# Nanobody design against an Akkermansia L,D-transpeptidase catalytic domain

Target, the L,D-transpeptidase catalytic domain from Akkermansia: MNMLRLVAAGLALSSLVSCSDLLNPKPPVAASYLYGDDPVTFKSPEERLLQGHWDNDPSLTGPLHIVIDLKQQKMIYYKGGVEIGLAPISTGKEGHGTPRGNFKILAKDAKKRSNSYGELVDSAGNVVDPDFVMGSRPIPAGLKYRGAPMFSGMQIVGGFWMHEGEVTGYPVSHGCIRLPEKMAKIFFANTPIGTPVTIR

Starting nanobody, numbered sequentially rather than by an antibody scheme: QVQLQESGGGLVQAGGSLRLSCAASGSISSFDYMGWYRQAPGKQRELVAVIMKVGTQYADSVKGRFTISRDNAKNTVYLQMDSLRPEDTAVYYCNAGLDDDFDAAYWGQGTQVTVSS

Structure prediction before any mutation:
């Protein structure tokens, strides 16, 4: 329903045309997904919008600003008021909602692991308890806590992070904002601490 | 398991001050963050202030007037509210958790702050 309308609107944004981007995309410097050239190896324009895009024109200037749209389950990335990135997201479901408001990126950790949820492992690294909740009980002698991955993590407020994770296009997480891996890495690489974030 | 108890709310005249406290008890001895949210009648709950390992964040509407602090030994967070305005009237909720807070966020029951004009 909402995805179909967003896909249709996104087709008007096919302003990027480059065969070099198609043949040799540059993920560390440029967007992971390209518009303009739609080769047989790329998904449809609608599927590219569902997976996200990044087009940071180096001639653009101005402040960065991230907008998280809870209704549309999208993250929109602006530079100087111009959209330079878009990603589908999954946010908190009813009762575990992602807070609305104006925030900023407070911390970044490429190898972030959960302090709440994880596993207990022995000294050899064998998993002894695959579903440990921190604070539920004392950690038995000889075991260590290893948190679940939240890689490319960027902290917004309190316990709410954005990070790599499964994205369904619907609000199904327990609070954190999950991004597709490629977009999470691009945003992580290009987002300074202090970048404003509006959650609406 | 974990219980958050707010105190320090009440009625105050505009321009006055209040200090809210929230003590945490139970199985978690050190939270990664503690903070305050508020909800006025007919409005959504909004962030007021949060204190984390990496720093603090304030809502724009309270910056410069409110100060969050914590005492880790007492597992307690405070909100000093100065220069109070009638629009600060709300139920104030304490919040605490670990920094990847899926289902582990804890909330107090709230304390009423009423600022008369």
């Amino acid at each position: 329903m909402n995805m179909l309308r967003l896909v249709a609107a996104g087709l008007a944004l096919s302003s990027l045309v480059s065969c070099s981007d198609l043949l040799n995309p540059k993920p560390p410097v440029a967007a992971s997904y390209l518009y303009g050239d739609d080769p047989v190896t790329f998904k449809s324009p609608e599927e590219r919008l569902l997976q996200g895009h990044w087009d940071n024109d180096p001639s653009l200037t101005g402040p960065l600003h991230i907008v998280i749209d809870l209704k549309q389950q999208k993250m929109i990335y602006y530079k100087g008021g111009v959209e330079i990135g878009l990603a589908p997201i999954s946010t908190g479901k009813e009762g575990h909602g992602t807070p609305r408001g104006n925030f900023k990126i407070l911390a970044k950790d490429a190898k972030k692991r959960s302090n709440s949820y994880g596993e207990l492992v022995d000294s050899a690294g064998n998993v002894v308890d695959p579903d440990f909740v921190m604070g539920s009980r004392p950690i038995p002698a000889g075991l260590k806590y290893r948190g679940a991955p939240m890689f490319s993590g960027m902290q917004i407020v309190g316990g709410f992070w954005m990070h790599e994770g499964e994205v369904t296009g619907y609000p199904v997480s327990h609070g954190c904002i999950r991004l597709p891996e490629k977009m999470a890495k691009i945003f992580f690489a290009n987002t300074p601490i202090g970048t404003p974030v509006t959650i609406r | 398991q974990v219980q958050l108890q707010e105190s320090g709310g009440g009625l105050v005249q505009a321009g006055g001050s209040l200090r809210l406290s929230c003590a945490a008890s139970g199985s978690i001895s050190s939270f990664d963050y503690m903070g305050w949210y508020r909800q006025a009648p007919g409005k959504q709950r909004e962030l007021v202030a949060v204190i984390m390992k990496v720093g603090t964040q304030y809502a724009d509407s309270v910056k410069g007037r409110f100060t969050i602090s914590r005492d880790n030994a007492k597992n307690t967070v405070y909100l000093q509210m100065d220069s109070l305005r009638p629009e600060d009237t709300a139920v104030y909720y304490c919040n605490a958790g670990l920094d990847d807070d899926f289902d582990a966020a804890y909330w107090g029951q709230g304390t009423q702050v009423t600022v008369s004009s």

All structures and binding effects here were computed, and only experiments could confirm them.

## The binder's CDR loops

Round 1 made S27→Q/D99→I in CDR1 and CDR3. The parent, here the starting design, could not be placed reliably on the target, so neither residue had known partners. The variant showed reduced predicted binding and was dropped. It could not be placed either, leaving no contacts to explain the loss.

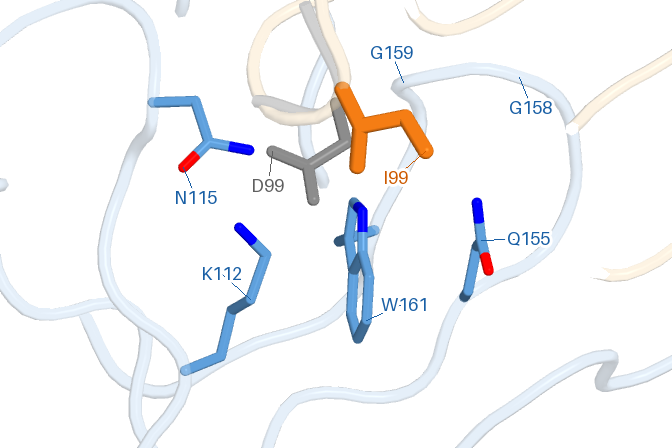
Binder D99→I near target K112, N115 and G159, with the old side chain gray, the new one orange and target residues blue. Dashes in these pictures mark polar contacts in a single prediction; some don't hold up in repeat predictions, and the text doesn't count them.

Round 2 tried I28→V/D100→L in the same loops, again with no contacts to start from. The predicted effect on binding was about neutral, and the parent stayed. The binding mode remained undefined.

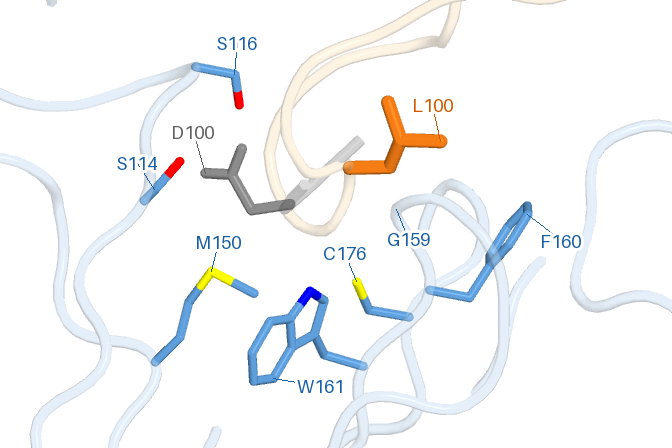
Binder D100→L near target S114, S116 and M150.

Round 3 paired Y58→W in CDR2 with F102→P in CDR3, neither of which had an assigned partner. Once these were made, the binder was predicted to grip far more tightly, and it became the parent. A defined complex emerged, with the backbone of W58 hydrogen-bonded to target K104 and P102 resting against target G159, F160, H174 and C176. Proline may have steadied CDR3 in a fitting shape, but the substitutions were not tested separately.

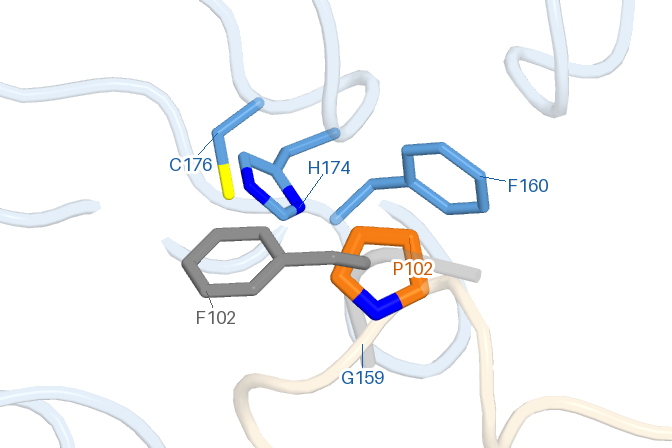
Binder F102→P beside target G159, F160, H174 and C176, with the old binder laid onto the new pose.

## Around target G159 and its neighboring loops

Round 4 made Y33→H/D101→N. In CDR1, Y33 had lain against target G158 and hydrogen-bonded to the G159 backbone, while D101 had touched target S116. The computed call was a large loss, and the parent was kept. The variant had no reliable placement. Histidine may have been too short to replace the tyrosine's bond, though removing the charge at 101 could also have mattered.

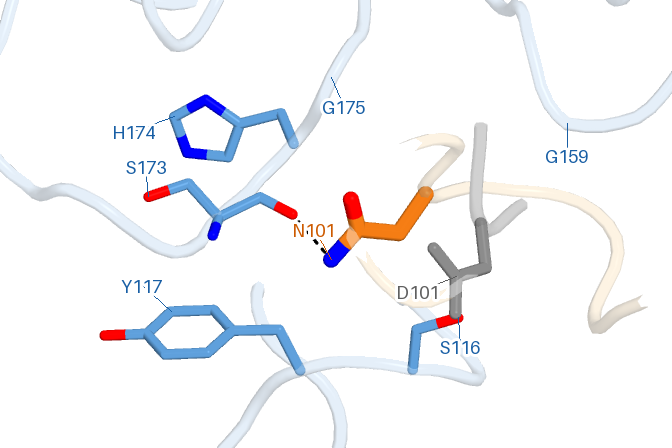
Binder D101→N near target S116, Y117 and H174.

Round 5 tried V50→W/P102→S. V50 in CDR2 had contacted target L106, and P102 had sat against target G159, F160, H174 and C176. With these substitutions, predicted affinity fell steeply, so neither was retained. The model no longer settled on a complex. Either the added bulk at 50 or the more flexible, polar residue at 102 could have been responsible.

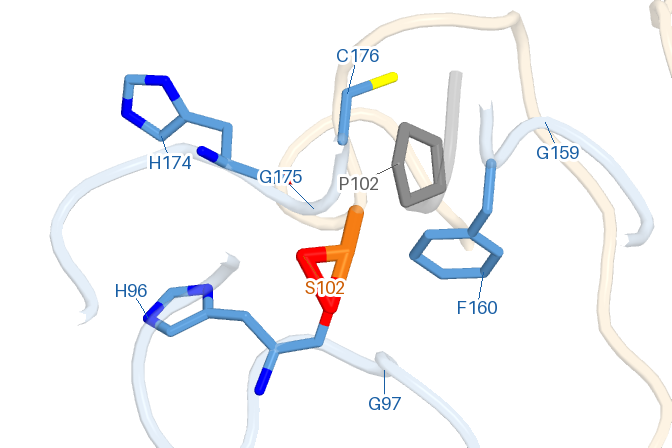
Binder P102→S near target G159, F160, H174 and C176.

Round 6 made D100→G/P102→F. D100 had formed a salt bridge with target K112, hydrogen-bonded to S116 and the N115 backbone, and touched S114 and M150. P102 had the same partners as before. The pair left predicted affinity about as it was, and the parent stayed.

The binder shifted, with G100 making a backbone-to-backbone hydrogen bond to target G159 and F102 meeting target G97, F160 and G175. CDR1 picked up contacts with target G135 and N115. Meanwhile, binder Y33 lost its bond to target G159, and framework Y37 left target F103 and V157. The new contacts apparently offset the lost ones, so neither D100 nor P102 was indispensable when the binder could sit differently.

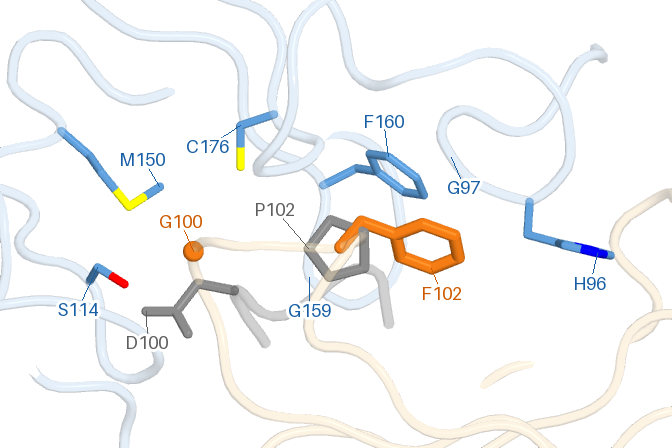
Binder D100→G/P102→F near target G97, S114, G159 and F160.

## Target L106 and the CDR3 contact patch

Round 7 combined M52→L with L98→Y. M52 in CDR2 had leaned on target L106, and L98 in CDR3 had only grazed target G159. The variant showed improved predicted binding and became the parent. L52 still met L106, and Y98 remained marginal at G159. Binder D60 gained a salt bridge with target K104, while P102 lost target H174 and C176 and W107 lost target V157. Leucine, less flexible than methionine, may have fitted L106 better, but this round could not apportion the gain.

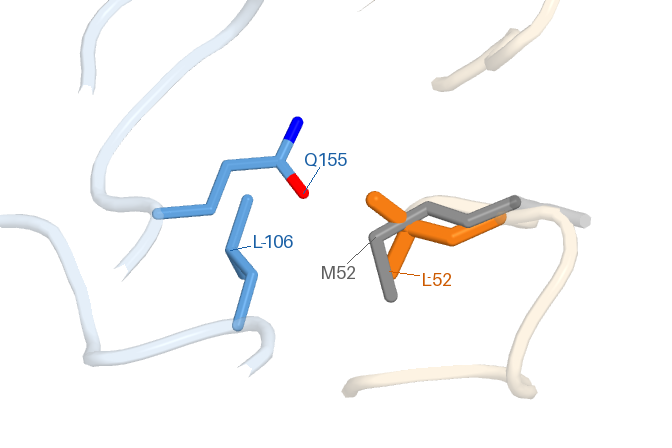
Binder M52→L beside target L106 and Q155.

Round 8 tried P102→T/D103→I. P102 had contacted target G159 and F160, and D103 had just brushed target H174. The predicted effect was strongly negative, and both were discarded. No dependable complex remained. Two β-branched residues in succession may have reshaped CDR3, or the aspartate may have mattered more than its light contact suggested.

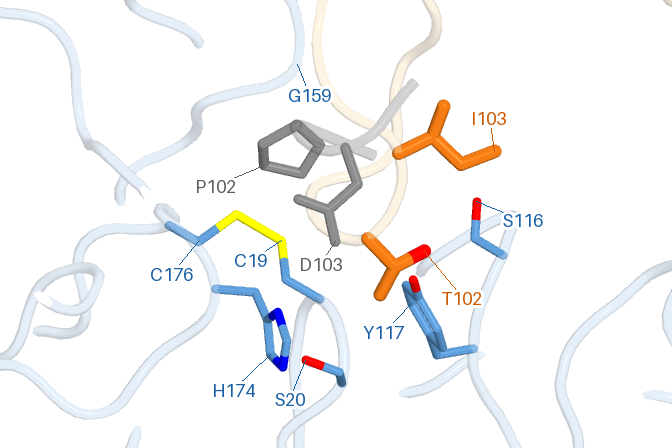
Binder P102→T/D103→I near target Y117, G159 and H174, with the variant laid onto the parent's pose.

Round 9 made V50→W alone, at the valine touching target L106. The binder was then expected to grip far more loosely than the parent, which was kept. The variant could not be placed reliably, probably because the indole ring was too large for the space beside L106. This substitution could therefore have accounted for round 5 without any harm from P102→S.

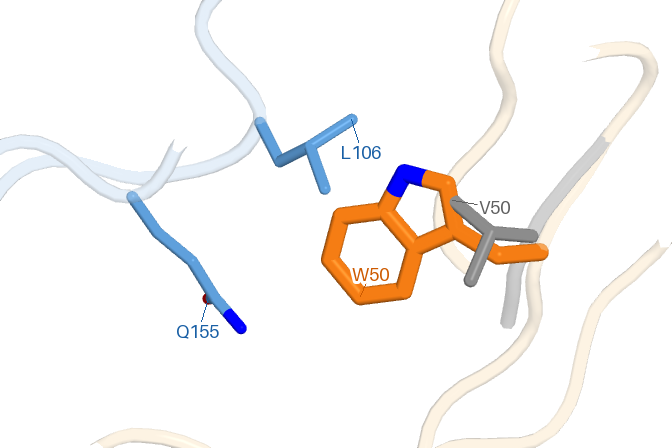
Binder V50→W near target L106 and Q155, with the variant laid onto the parent's pose.

Round 10 made the reversion L52→M, at the other aliphatic residue against target L106. The computed call was a loss, so leucine stayed. M52 still reached L106, and binder D100 even gained a hydrogen bond to the target's S116 backbone. The contacts did not explain the decline, but the single change supported a contribution from leucine in round 7.

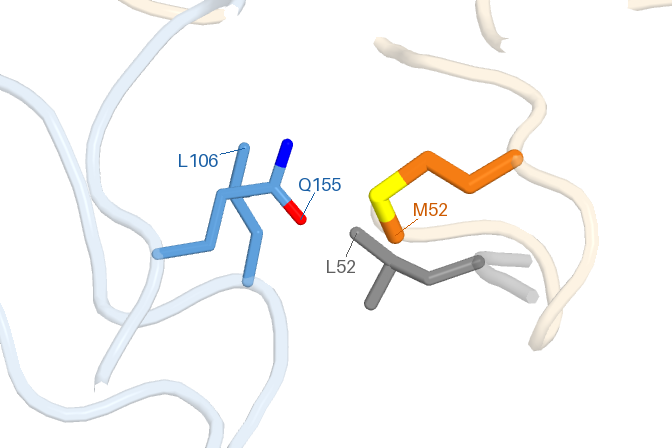
Binder L52→M beside target L106 and Q155.

## CDR3 and the flanking CDR contacts

Round 11 made A105→T at a CDR3 position with no consistent target contact. Predicted affinity climbed sharply, and the variant became the parent. T105 hydrogen-bonded to the backbone of target G159 and lay against F160. Elsewhere in CDR3, D100 gained a bond to the target's S116 backbone, D101 bonded to target Y117, and P102 reached target G175. Threonine offers both a hydroxyl and a methyl group, which likely suited an exposed backbone next to an aromatic ring and helped seat the whole loop.

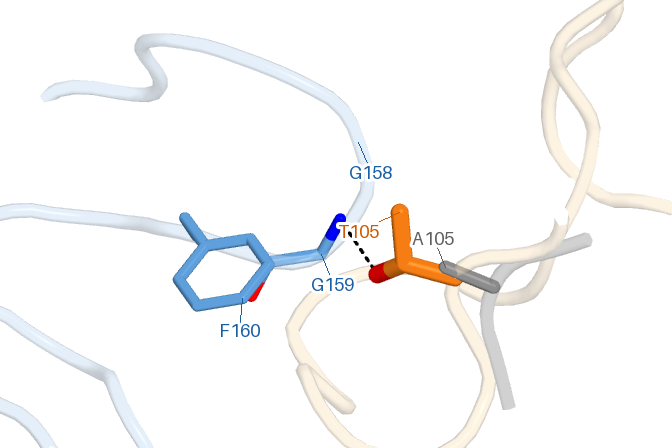
Binder A105→T beside target G158, G159 and F160.

Round 12 tried P102→V, where proline now touched target G159, F160, H174, G175 and C176. This left predicted affinity essentially unchanged, and proline was retained. V102 kept only F160 and H174, and binder D100 no longer nestled against target N115. A compact nonpolar side chain seemed sufficient here, even without proline's ring.

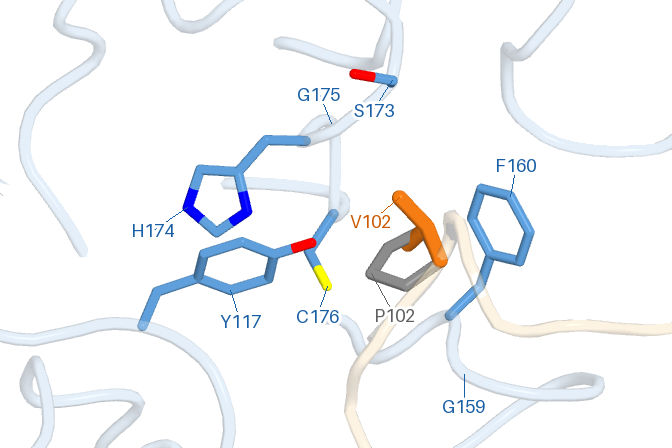
Binder P102→V near target G159, F160, H174 and C176.

Round 13 made D100→S/T105→I. D100 had held its salt bridge to target K112, hydrogen bonds along S114–S116 and contact with M150. T105 had bonded to target G159 and touched F160. The variant showed greatly reduced predicted binding and was dropped. S100 made only a backbone hydrogen bond to target N115, I105 touched G159 and F160 without bonding, and binder D103 lost a hydrogen bond to target H96. The lost polar interactions probably caused the decline, though each substitution's share was unresolved.

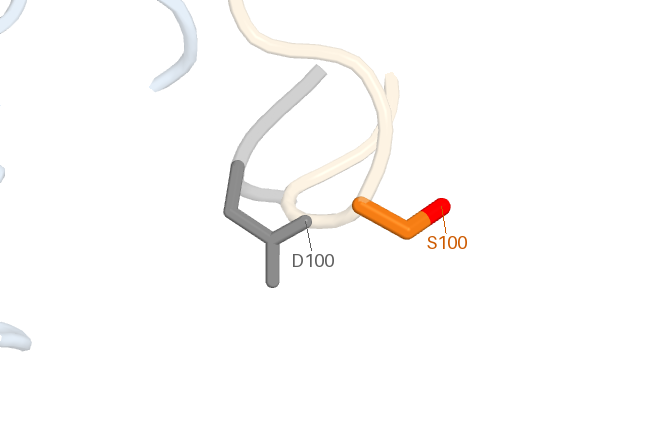
Binder D100→S, with the old binder laid onto the new pose and no target residue close enough to be drawn.

Round 14 tried Y33→F/L52→Y. Y33 had contacted target G158 and bonded to the G159 backbone, and L52 had rested on target L106. The predicted effect was strongly negative, leaving the parent in place. The binding mode became uncertain. Phenylalanine lacks tyrosine's hydroxyl, and a ring at 52 may have crowded L106, so either change was a plausible cause.

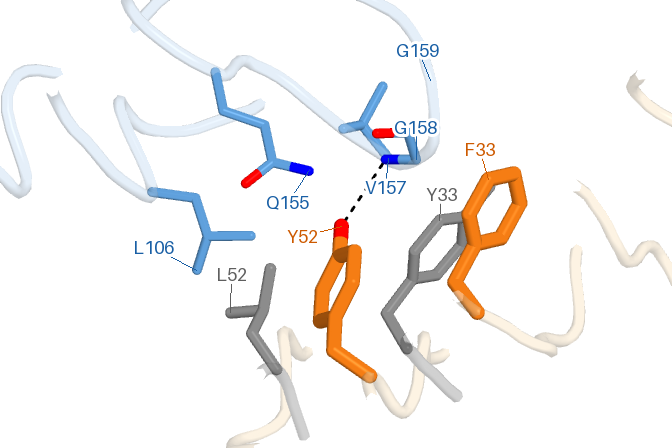
Binder Y33→F/L52→Y near target L106, G158 and G159.

Round 15 made D100→Y/P102→Y. D100 had engaged target K112, S114–S116 and M150, while P102 had met target G159, F160 and H174–C176. With both tyrosines, the modelled grip was far looser, and the variant was set aside. It had no reliable placement. Phenylalanine at 102 had been tolerated beside G100, so bulk at both positions, perhaps together with the lost charge, was a likelier cause than an aromatic at 102 as such.

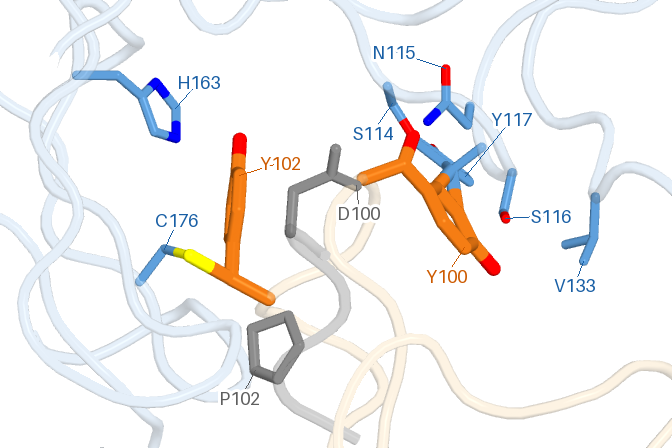
Binder D100→Y/P102→Y near target S114, N115, S116 and C176.

Round 16 tried Y33→T/P102→H, replacing the tyrosine at target G158 and G159 and the proline at target G159, F160 and H174–C176. The computed call was a large loss, and the parent stayed. Again no defined complex formed. Threonine was probably too short to stand in for tyrosine, although the polar ring at 102 may also have fitted poorly.

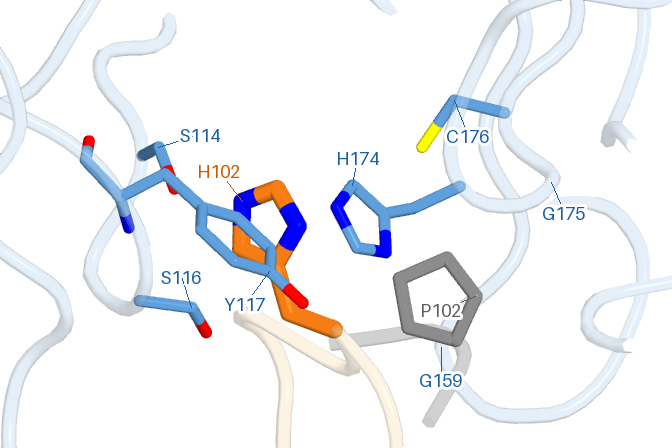
Binder P102→H near target G159, H174 and C176, with the variant laid onto the parent's pose.

## The interface as a whole

The best design came from round 11 and carried M52→L/Y58→W/L98→Y/F102→P/A105→T. It was predicted to bind far better than the start, with a confidently modelled interface.

Final sequence: QVQLQESGGGLVQAGGSLRLSCAASGSISSFDYMGWYRQAPGKQRELVAVILKVGTQWADSVKGRFTISRDNAKNTVYLQMDSLRPEDTAVYYCNAGYDDDPDATYWGQGTQVTVSS

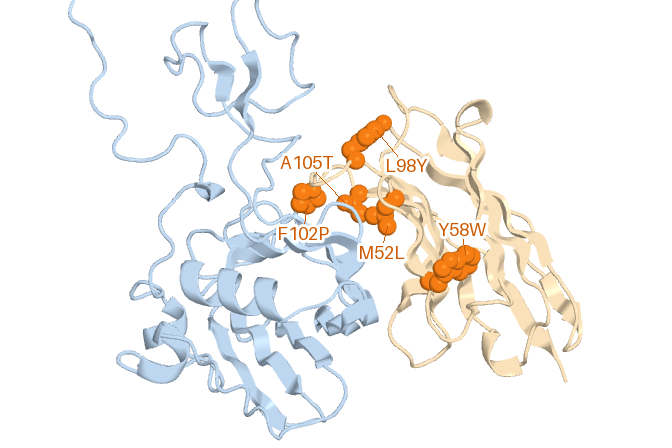
The final complex, with the target pale blue, the binder pale orange and side chains that differ from the start as orange spheres.

The predictions favored a CDR3 that was acidic toward the target's K112–Y117 loop. Binder D99 and D100 paired with target K112, D101 bonded to target Y117, and D103 to target H96 and Y117. Near target G159 and F160, they favored compact nonpolar proline or valine at 102 and threonine at 105, the clearest single gain. Y33 also bonded to the G159 backbone, and every variant replacing it fared far worse, though always alongside another substitution.

Against target L106, the predictions favored moderate aliphatic side chains, with valine at 50 and leucine over methionine at 52. Binder Q57 joined that contact, and the W58 backbone bonded to target K104. The framework contributed too, with Y37 and W107 on target V157 and the R45 and L47 backbones bonded to that of target N102.

The clearest change to avoid was tryptophan at 50. On the evidence of paired substitutions only, the predictions also argued against tyrosines at both 100 and 102, and against removing the D100 carboxylate and T105 hydroxyl together.